# Antibody Fv swaps against a Thorarchaeota winged helix protein

The target is a winged helix DNA-binding domain-containing protein from Candidatus Thorarchaeota.

Target sequence: MGLDGDLLSALVGLMEEDRETMVPTRLSILVYLYFTQNATFPVLQKKLGLTSGNLSSHLRKLEELGLIRISKRFVDLKPTTFAVLTKEGAERVRNQMVRMRELVSMVVNKEPKSEE

Starting Fv, numbered sequentially along each chain: VH: EVQLVESGGGLVKPGGSLKLSCAASGFTFSSYYMSWVRQTPEKRLELVAHIFKSGSLTYYPDTVKGRFTISRDNAKNTLYLQMSSLKSEDTAMYYCTRDGSKKNEFAYWGQGTTLTVSS VL: DIVMTQSHKFMSTSVGDRVSITCKASQDVNNDLAWYQQRPGQSPKLLIYSASNRHTGVPDRFTGSGSGTDFTFTISSVQAEDLAVYYCQQGLGLNDTFGGGTKLEIK

The two are predicted to dock like this:
């Protein structure tokens, strides 16, 4: 069995390194930005189905963690807020997804022991 | 002492391909992000690609995405840039750079290797 | 893309003068800004990172200031070896972009 080695290492990694980014809303924001690099506040709100207060709270936390930066520019003469994925954020999301993939693979490719 | 030595530049026709190499020494290669930055004949500096520590994560600006591939061999301390579908606007001096470990800072640059794309 | 603008392509100065080079970002880049020096025939060299921190070995006469969209690089007393092209660079996200450069010349 790989249970004691690889699986436990993956589980420990998720608990220790990914705790703040395993929050579903924050994970969704980070994964979206992983593919888009940046997004406006309205786009994130619409695409992820979030209230403005909820989204604002999660973006502030992600910025405090250094995983995104909040940036402002004018779009069509209106001040517009962007969330921008940082290099650290991109690496953090990638590593988290690699750990999750390993976890999924272990469970999907191995069956629980029989009662014999 | 940190050293970065590029090689592989030359003259290529439009549509052609070329692979650049960068030999790194004087630091723990696998601990740093690496990048290619180019300088055009007009002296503009442009990011070409980033590669993250393990080599499994990369980033490309739209200008080269789909045409260029950055890679690294951490066992050989070597950075690569495979370029294909080359255009005249890819003519530049290509620099190998050691990127930061957290911050975006290009603290060490090689001496560069020149790519000329011309009929 | 974040456009970095150095409004002066050329600046003339004399040894001993104070000179300031400006850089403007098209959007807020916080303090994720670096300054590079490129002497003729040489590779770029990092002088300032995080808007105001001197890289190791950079003389005290080189300083950086600003945040957000407006940044300034200052040489307090120009030396002959400071004649170069100076570039700003934003590093907010993954797509680092550079200013067009400012060439510093002696009259």
């Amino acid at each position: 069995m790989g249970l004691d080695g690889d699986l436990l290492s993956a589980l420990v990694g998720l608990m220790e390194e990914d705790r703040e980014t395993m929050v579903p809303t924050r994970l969704s924001i980070l994964v979206y930005l992983y593919f888009t690099q940046n997004a406006t506040f309205p786009v994130l709100q619409k695409k992820l189905g979030l209230t403005s207060g909820n989204l604002s709270s999660h973006l502030r936390k992600l910025e405090e963690l250094g995983l995104i930066r909040i940036s402002k520019r004018f779009v069509d003469l209106k001040p517009t807020t962007f969330a921008v994925l940082t290099k650290e954020g991109a690496e953090r999301v990638r590593n988290q997804m690699v750990r999750m993939r390993e976890l999924v693979s272990m469970v999907v490719n191995k069956e629980p022991k029989s009662e014999e | 002492e940190v050293q970065l030595v590029e090689s592989g530049g030359g003259l290529v026709k439009p549509g052609g391909s070329l692979k650049l190499s960068c030999a790194a020494s004087g630091f723990t290669f696998s601990s740093y992000y690496m990048s290619w930055v180019r300088q055009t004949p007009e002296k503009r500096l442009e990011l070409v690609a980033h590669i993250f520590k393990s080599g499994s994560l990369t980033y490309y600006p739209d200008t080269v995405k789909g045409r260029f591939t950055i890679s690294r061999d951490n066992a050989k301390n070597t950075l690569y840039l495979q370029m294909s579908s080359l255009k005249s606007e890819d003519t530049a001096m290509y620099y190998c750079t050691r990127d930061g470990s957290k911050k975006n800072e290009f603290a060490y640059w090689g001496q560069g290797t020149t790519l000329t794309v011309s009929s | 893309d974040i456009v970095m603008t150095q409004s002066h392509k050329f600046m003339s100065t004399s040894v001993g003068d104070r000179v300031s080079i400006t850089c403007k970002a098209s959007q807020d880049v916080n303090n994720d800004l670096a300054w590079y020096q490129q002497r003729p025939g040489q590779s770029p060299k990092l002088l300032i990172y995080s808007a105001s921190n001197r890289h190791t070995g950079v003389p005290d006469r080189f300083t950086g200031s600003g945040s957000g969209t407006d940044f300034t690089f200052t040489i307090s007393s120009v030396q002959a070896e400071d004649l170069a092209v100076y570039y700003c660079q934003q590093g907010l996200g993954l797509n680092d972009t550079f200013g067009g450069g400012t060439k510093l010349e002696i009259k």

All structures and binding outcomes here are computer predictions, and none comes from a measurement.

## VH F to H at position 52

Swapping F for H at VH position 52, in CDR-H2, is predicted to be harmful. In the starting design, which is the first template, F52 rests against K87, A90 and E91 on a target helix. The model cannot place the mutant with confidence, so its contacts are unknown. A smaller, more polar ring may be a poorer cover for the alanine and the carbon stems of its charged neighbours. F52 stays.

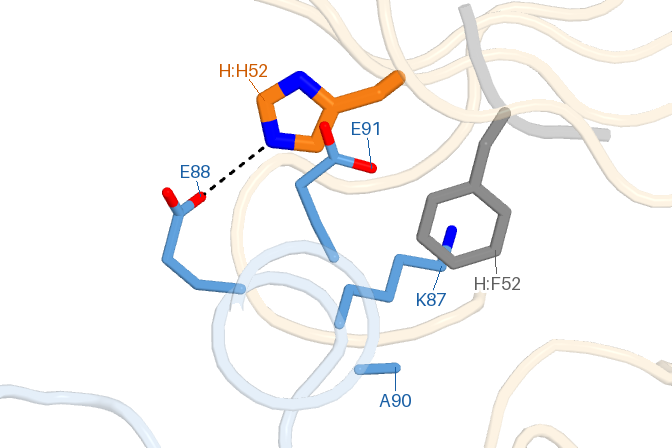
VH F to H at position 52, with the old side chain in gray, the new one in orange, and target K87, E88, A90 and E91 in blue. These views use one predicted model apiece and draw its polar contacts as dashes; the discussion ignores those that don't recur across predictions.

## VL L to Y at position 92

With Y in place of L at VL position 92, in CDR-L3, the Fv is far less likely to bind, by the model. L92 lies against R69 and V84 on the target's strands. No reliable pose emerges for the mutant, but a long, rigid ring may not fit the space that leucine fills. The template is unchanged.

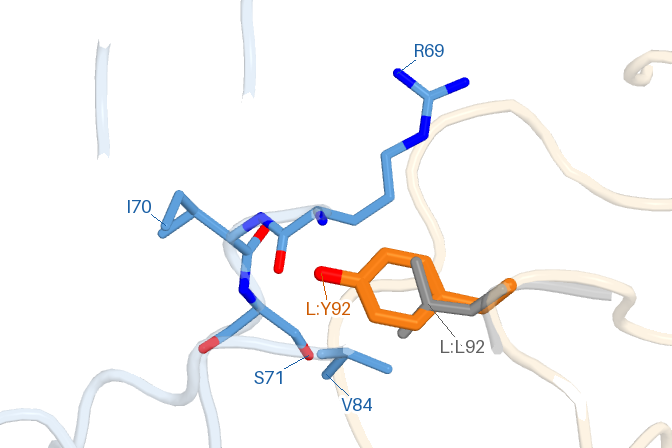
VL L to Y at position 92, overlaid on the template's pose, with target R69, I70, S71 and V84.

## VH Y to H at position 33

The swap of Y to H at VH position 33, in CDR-H1, is predicted to be harmless, though it brings no gain. Y33 touches target K87 and E91 and forms a hydrogen bond with E91. H33 keeps only the contact with K87, which suggests that a ring against this lysine matters more than the hydrogen bond. The template keeps Y33.

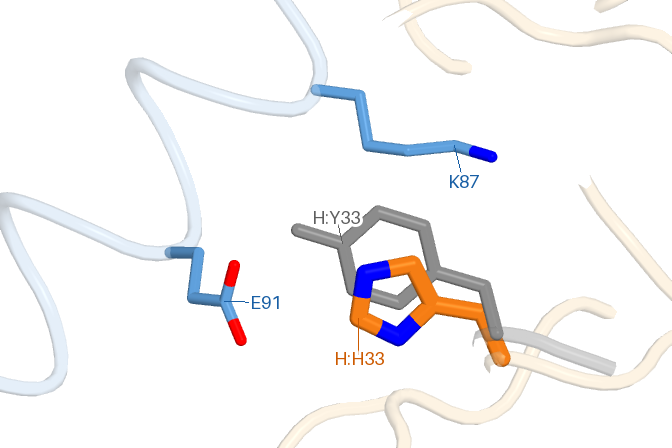
VH Y to H at position 33, shown with target K87 and E91.

## VH N to D at position 104 and VL N to G at position 30

This mutant pairs N to D at VH position 104, in CDR-H3, with N to G at VL position 30, in CDR-L1. Predicted binding is stronger. VH N104 lies against target K87 and hydrogen-bonds to it, while VL N30 only grazes target R69. Neither replacement makes a lasting contact, and VH K102 comes near the similarly charged R69.

The contacts do not explain the gain, and neither swap can be credited separately. Both enter the template.

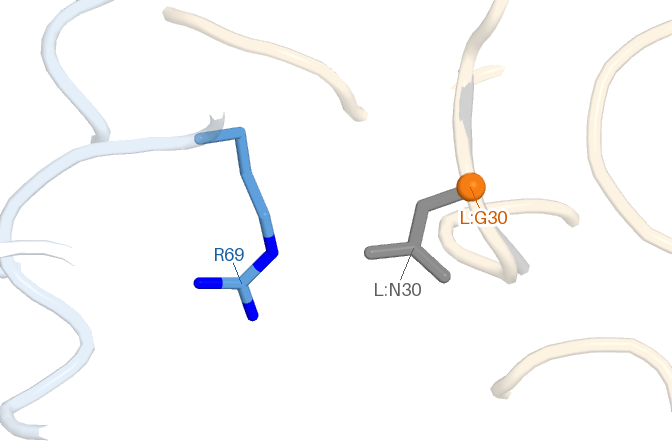
VL N to G at position 30, beside target R69.

## VH K to R at position 53

Changing K to R at VH position 53, in CDR-H2, is predicted to be helpful. K53 leans on target E91 and forms a salt bridge with it. R53 retains the bridge and adds a hydrogen bond involving the backbone, while VH K102 is no longer close to target R69. Arginine's extra hydrogen-bond donors may suit E91, and relief of the charge repulsion could also contribute. R53 is carried forward.

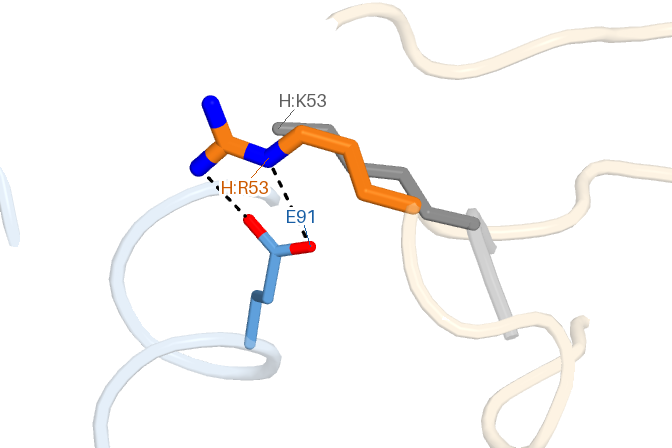
VH K to R at position 53, next to target E91.

## VH Y to W at position 33 and VL L to K at position 92

When Y to W at VH position 33 is combined with L to K at VL position 92, the modelled interface deteriorates sharply. The mutant has no dependable pose. Tryptophan may crowd the site that Y33 occupies on target K87 and E91, and lysine may be repelled by target R69, which L92 touches. Either or both could be responsible, and neither is kept.

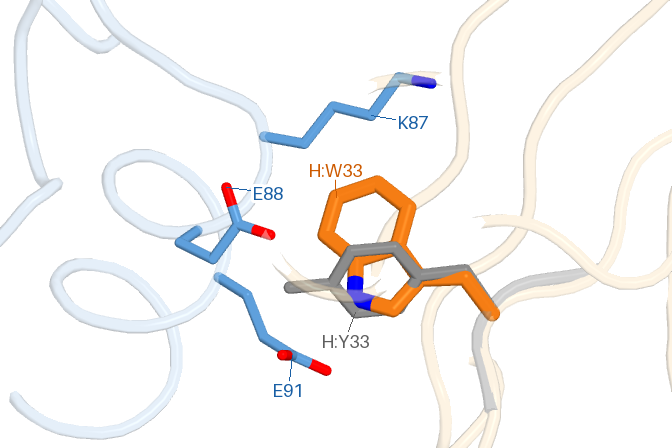
VH Y to W at position 33, superimposed on the template's pose, with target K87, E88 and E91.

## VH D to L at position 99

After a swap of D to L at VH position 99, in CDR-H3, the modelled interaction gets stronger. D99 forms a salt bridge with target K87, whereas L99 rests against it. VH D104 takes over the bridge and VL G93 gains a backbone hydrogen bond to K87, although VH S101 loses its hydrogen bond to target E88.

Lysine has a long carbon stem as well as a charged tip, so leucine plausibly covers the stem while another acid meets the charge. L99 joins the template.

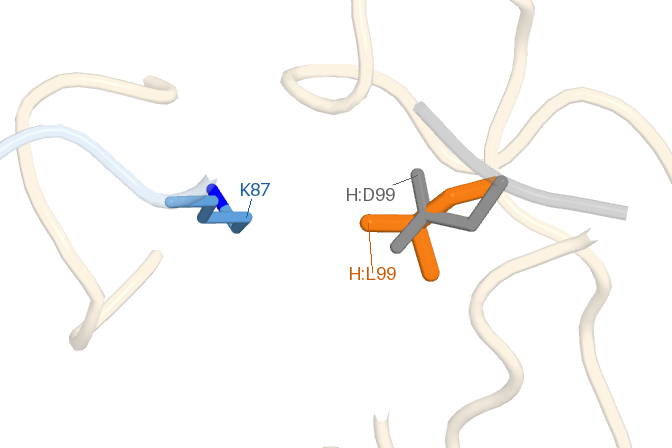
VH D to L at position 99, alongside target K87.

## VH D to E at position 104

Replacing D with E at VH position 104 leaves predicted binding about the same. The longer acid only brushes target K87, and the salt bridge made by D104 disappears. Meanwhile VH K103 settles against target E88 and forms a bridge there, which may offset the loss. D104 remains.

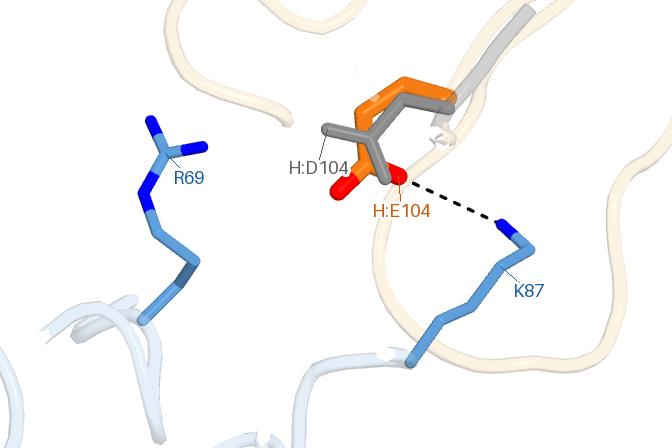
VH D to E at position 104, with target R69 and K87.

## VH Y to G at position 33

With Y changed to G at VH position 33, predicted binding is weaker. Glycine makes none of the tyrosine's contacts with target K87 and E91. VH L99 also loses its contact with K87, and VL D28 stops resting on target K72. VH K103 gains contact with K87 and salt bridges to target E88 and E91, evidently without making up the difference.

Since histidine is tolerated here, the likely cost is the missing ring against K87. The template retains Y33.

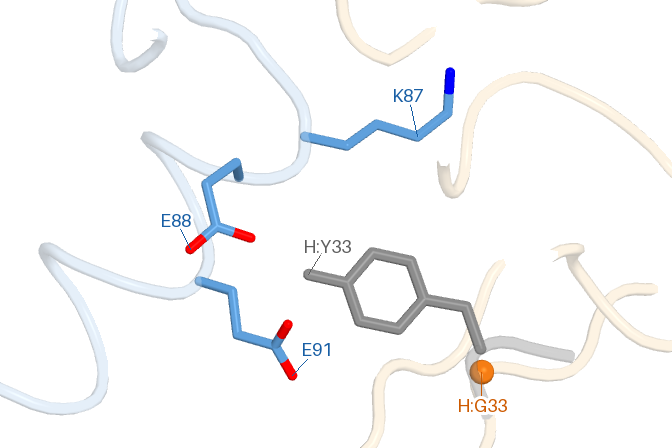
VH Y to G at position 33, with target K87, E88 and E91.

## VL D to Y at position 32

The modelled interface improves when D becomes Y at VL position 32, in CDR-L1. D32 forms a salt bridge with target R69, and Y32 lies against that arginine instead. VH D104 moves its bridge from target K87 to R69, VL G91 gains a backbone hydrogen bond to R69, and VH Y59 comes to rest on target Q37.

An aromatic ring is a good partner for arginine's flat, charged end. As at VH position 99, the gain may come from adding packing while another acid supplies the charge. Y32 goes into the template.

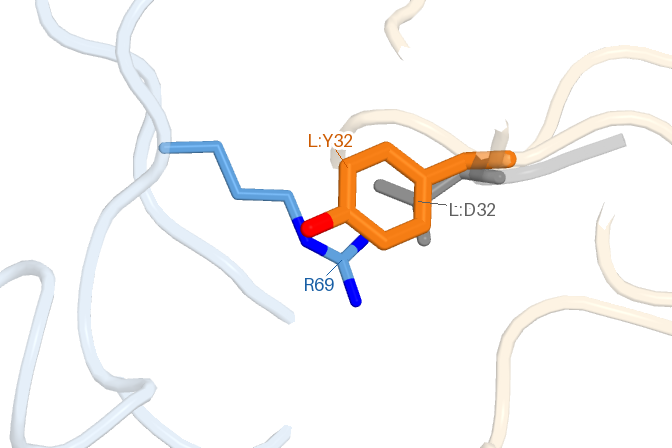
VL D to Y at position 32, beside target R69.

## VL L to K at position 92

Made alone on the current template, L to K at VL position 92 is predicted to be harmful. K92 keeps the leucine's backbone hydrogen bond to target R69 and its contact with V84, but it leans on and hydrogen-bonds to S71 instead of packing against R69. VL Q27 and D28 lose their hydrogen bonds to S71, and VH Y59 leaves target Q37.

The lysine appears to avoid the arginine and displace existing partners of S71. Together with the tyrosine mutant, this points to a need for a medium-sized nonpolar side chain. L92 stays.

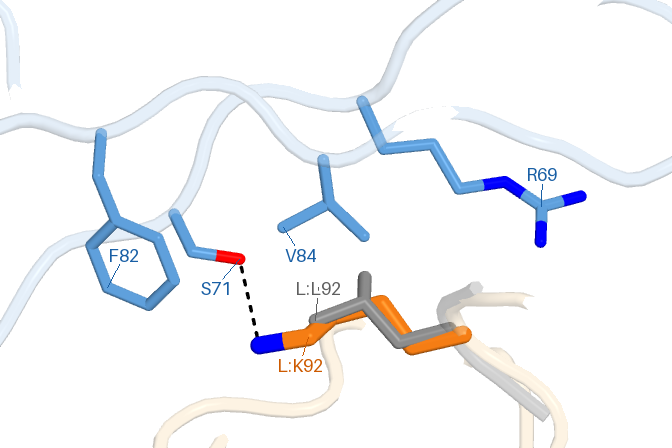
VL L to K at position 92, among target R69, S71, F82 and V84.

## VL L to E at position 94

For L to E at VL position 94, in CDR-L3, predicted binding is much weaker. L94 sits against target K87 and A90, and the mutant's pose is too uncertain to read. An acid might seem a natural match for K87, but this spot probably calls for nonpolar contact, and burying a charge beside alanine would be costly. The swap is dropped.

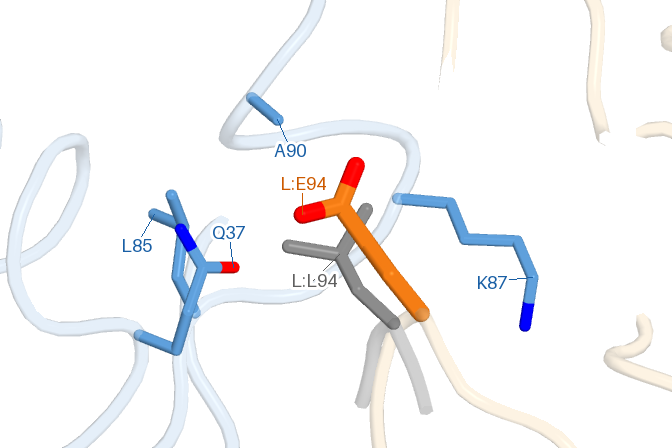
VL L to E at position 94, with target Q37, L85, K87 and A90.

## VL G to L at position 93

A swap of G to L at VL position 93, in CDR-L3, makes the Fv much less likely to bind, by the model. L93 reaches target V84 but gives up the glycine's backbone hydrogen bond to K87. Also lost are the hydrogen bond from VL Q27 to target S71, the backbone pairing of VL D28 with target K72, and the contact of VH Y59 with target Q37. These scattered losses suggest that the side chain reshapes the loop or shifts the whole Fv. G93 is retained.

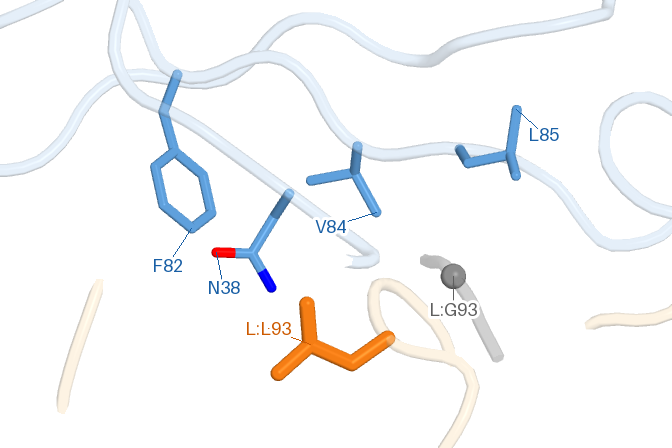
VL G to L at position 93, near target N38, F82, V84 and L85.

## VH H to W at position 50 and VH D to Y at position 104

With H to W at VH position 50, in CDR-H2, and D to Y at VH position 104, the modelled interaction gets far weaker. W50 touches target K87 as H50 does, while Y104 also lies against K87 and gives up the salt bridge to R69. VH F52 shifts from K87 to target A90, VH L57 loses target E91, and VH Y59 loses target Q37.

Crowding around K87 and the missing bridge are both plausible causes, and this mutant cannot separate them. Neither swap is adopted.

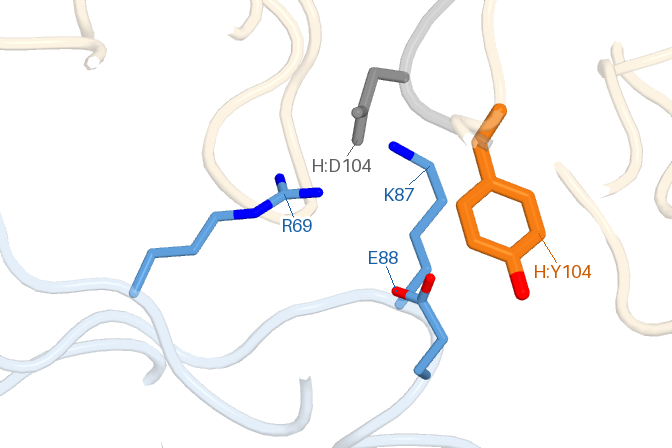
VH D to Y at position 104, with target R69, K87 and E88.

## The final design

The best design carries K to R at position 53, D to L at position 99 and N to D at position 104 in VH, with N to G at position 30 and D to Y at position 32 in VL. Its predicted binding is far stronger than that of the starting Fv, and the model is confident in its interface.

Final sequence: VH: EVQLVESGGGLVKPGGSLKLSCAASGFTFSSYYMSWVRQTPEKRLELVAHIFRSGSLTYYPDTVKGRFTISRDNAKNTLYLQMSSLKSEDTAMYYCTRLGSKKDEFAYWGQGTTLTVSS VL: DIVMTQSHKFMSTSVGDRVSITCKASQDVGNYLAWYQQRPGQSPKLLIYSASNRHTGVPDRFTGSGSGTDFTFTISSVQAEDLAVYYCQQGLGLNDTFGGGTKLEIK

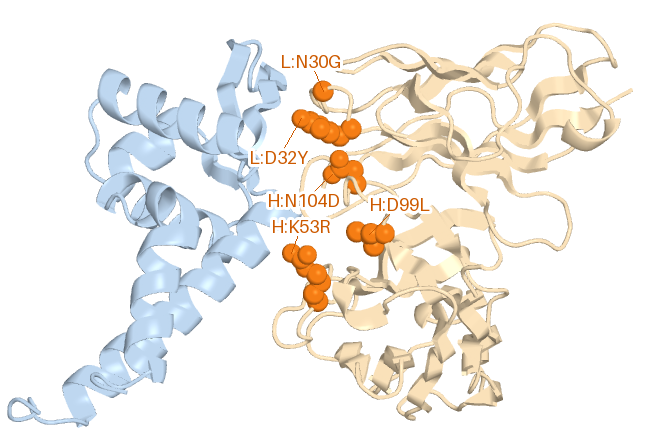
The final complex, with the target in pale blue, the Fv in pale orange and the side chains that differ from the start as orange spheres.

## What the target wants from a binder

On the target helix, the predictions favor surrounding K87 with rings and leucines: Y or H at VH position 33, F at VH position 52, and L at VH position 99 and VL position 94. VH H50 also touches K87, and VL D96 pairs with its charge. The nearby target acids take positive partners, with VH R53 on E91 and VH K103 on E88.

On the strands, the model favors packing target R69 with VL Y32 and L92 while VH D104 supplies a salt bridge. VL Q27 and D28 hold target S71 and K72, and VL position 93 is best left as glycine. VH S56 and L57 extend the interface to target R94, though they are untested by swaps.

The predictions argue against removing the ring at VH position 33, putting histidine at VH position 52, adding bulk at VL positions 92 or 93, or placing a charge at VL positions 92 or 94. They also disfavor the pairing of VH W50 with Y104. Trading a salt bridge for packing is favored at both K87 and R69, in each case with another acid taking over the bridge.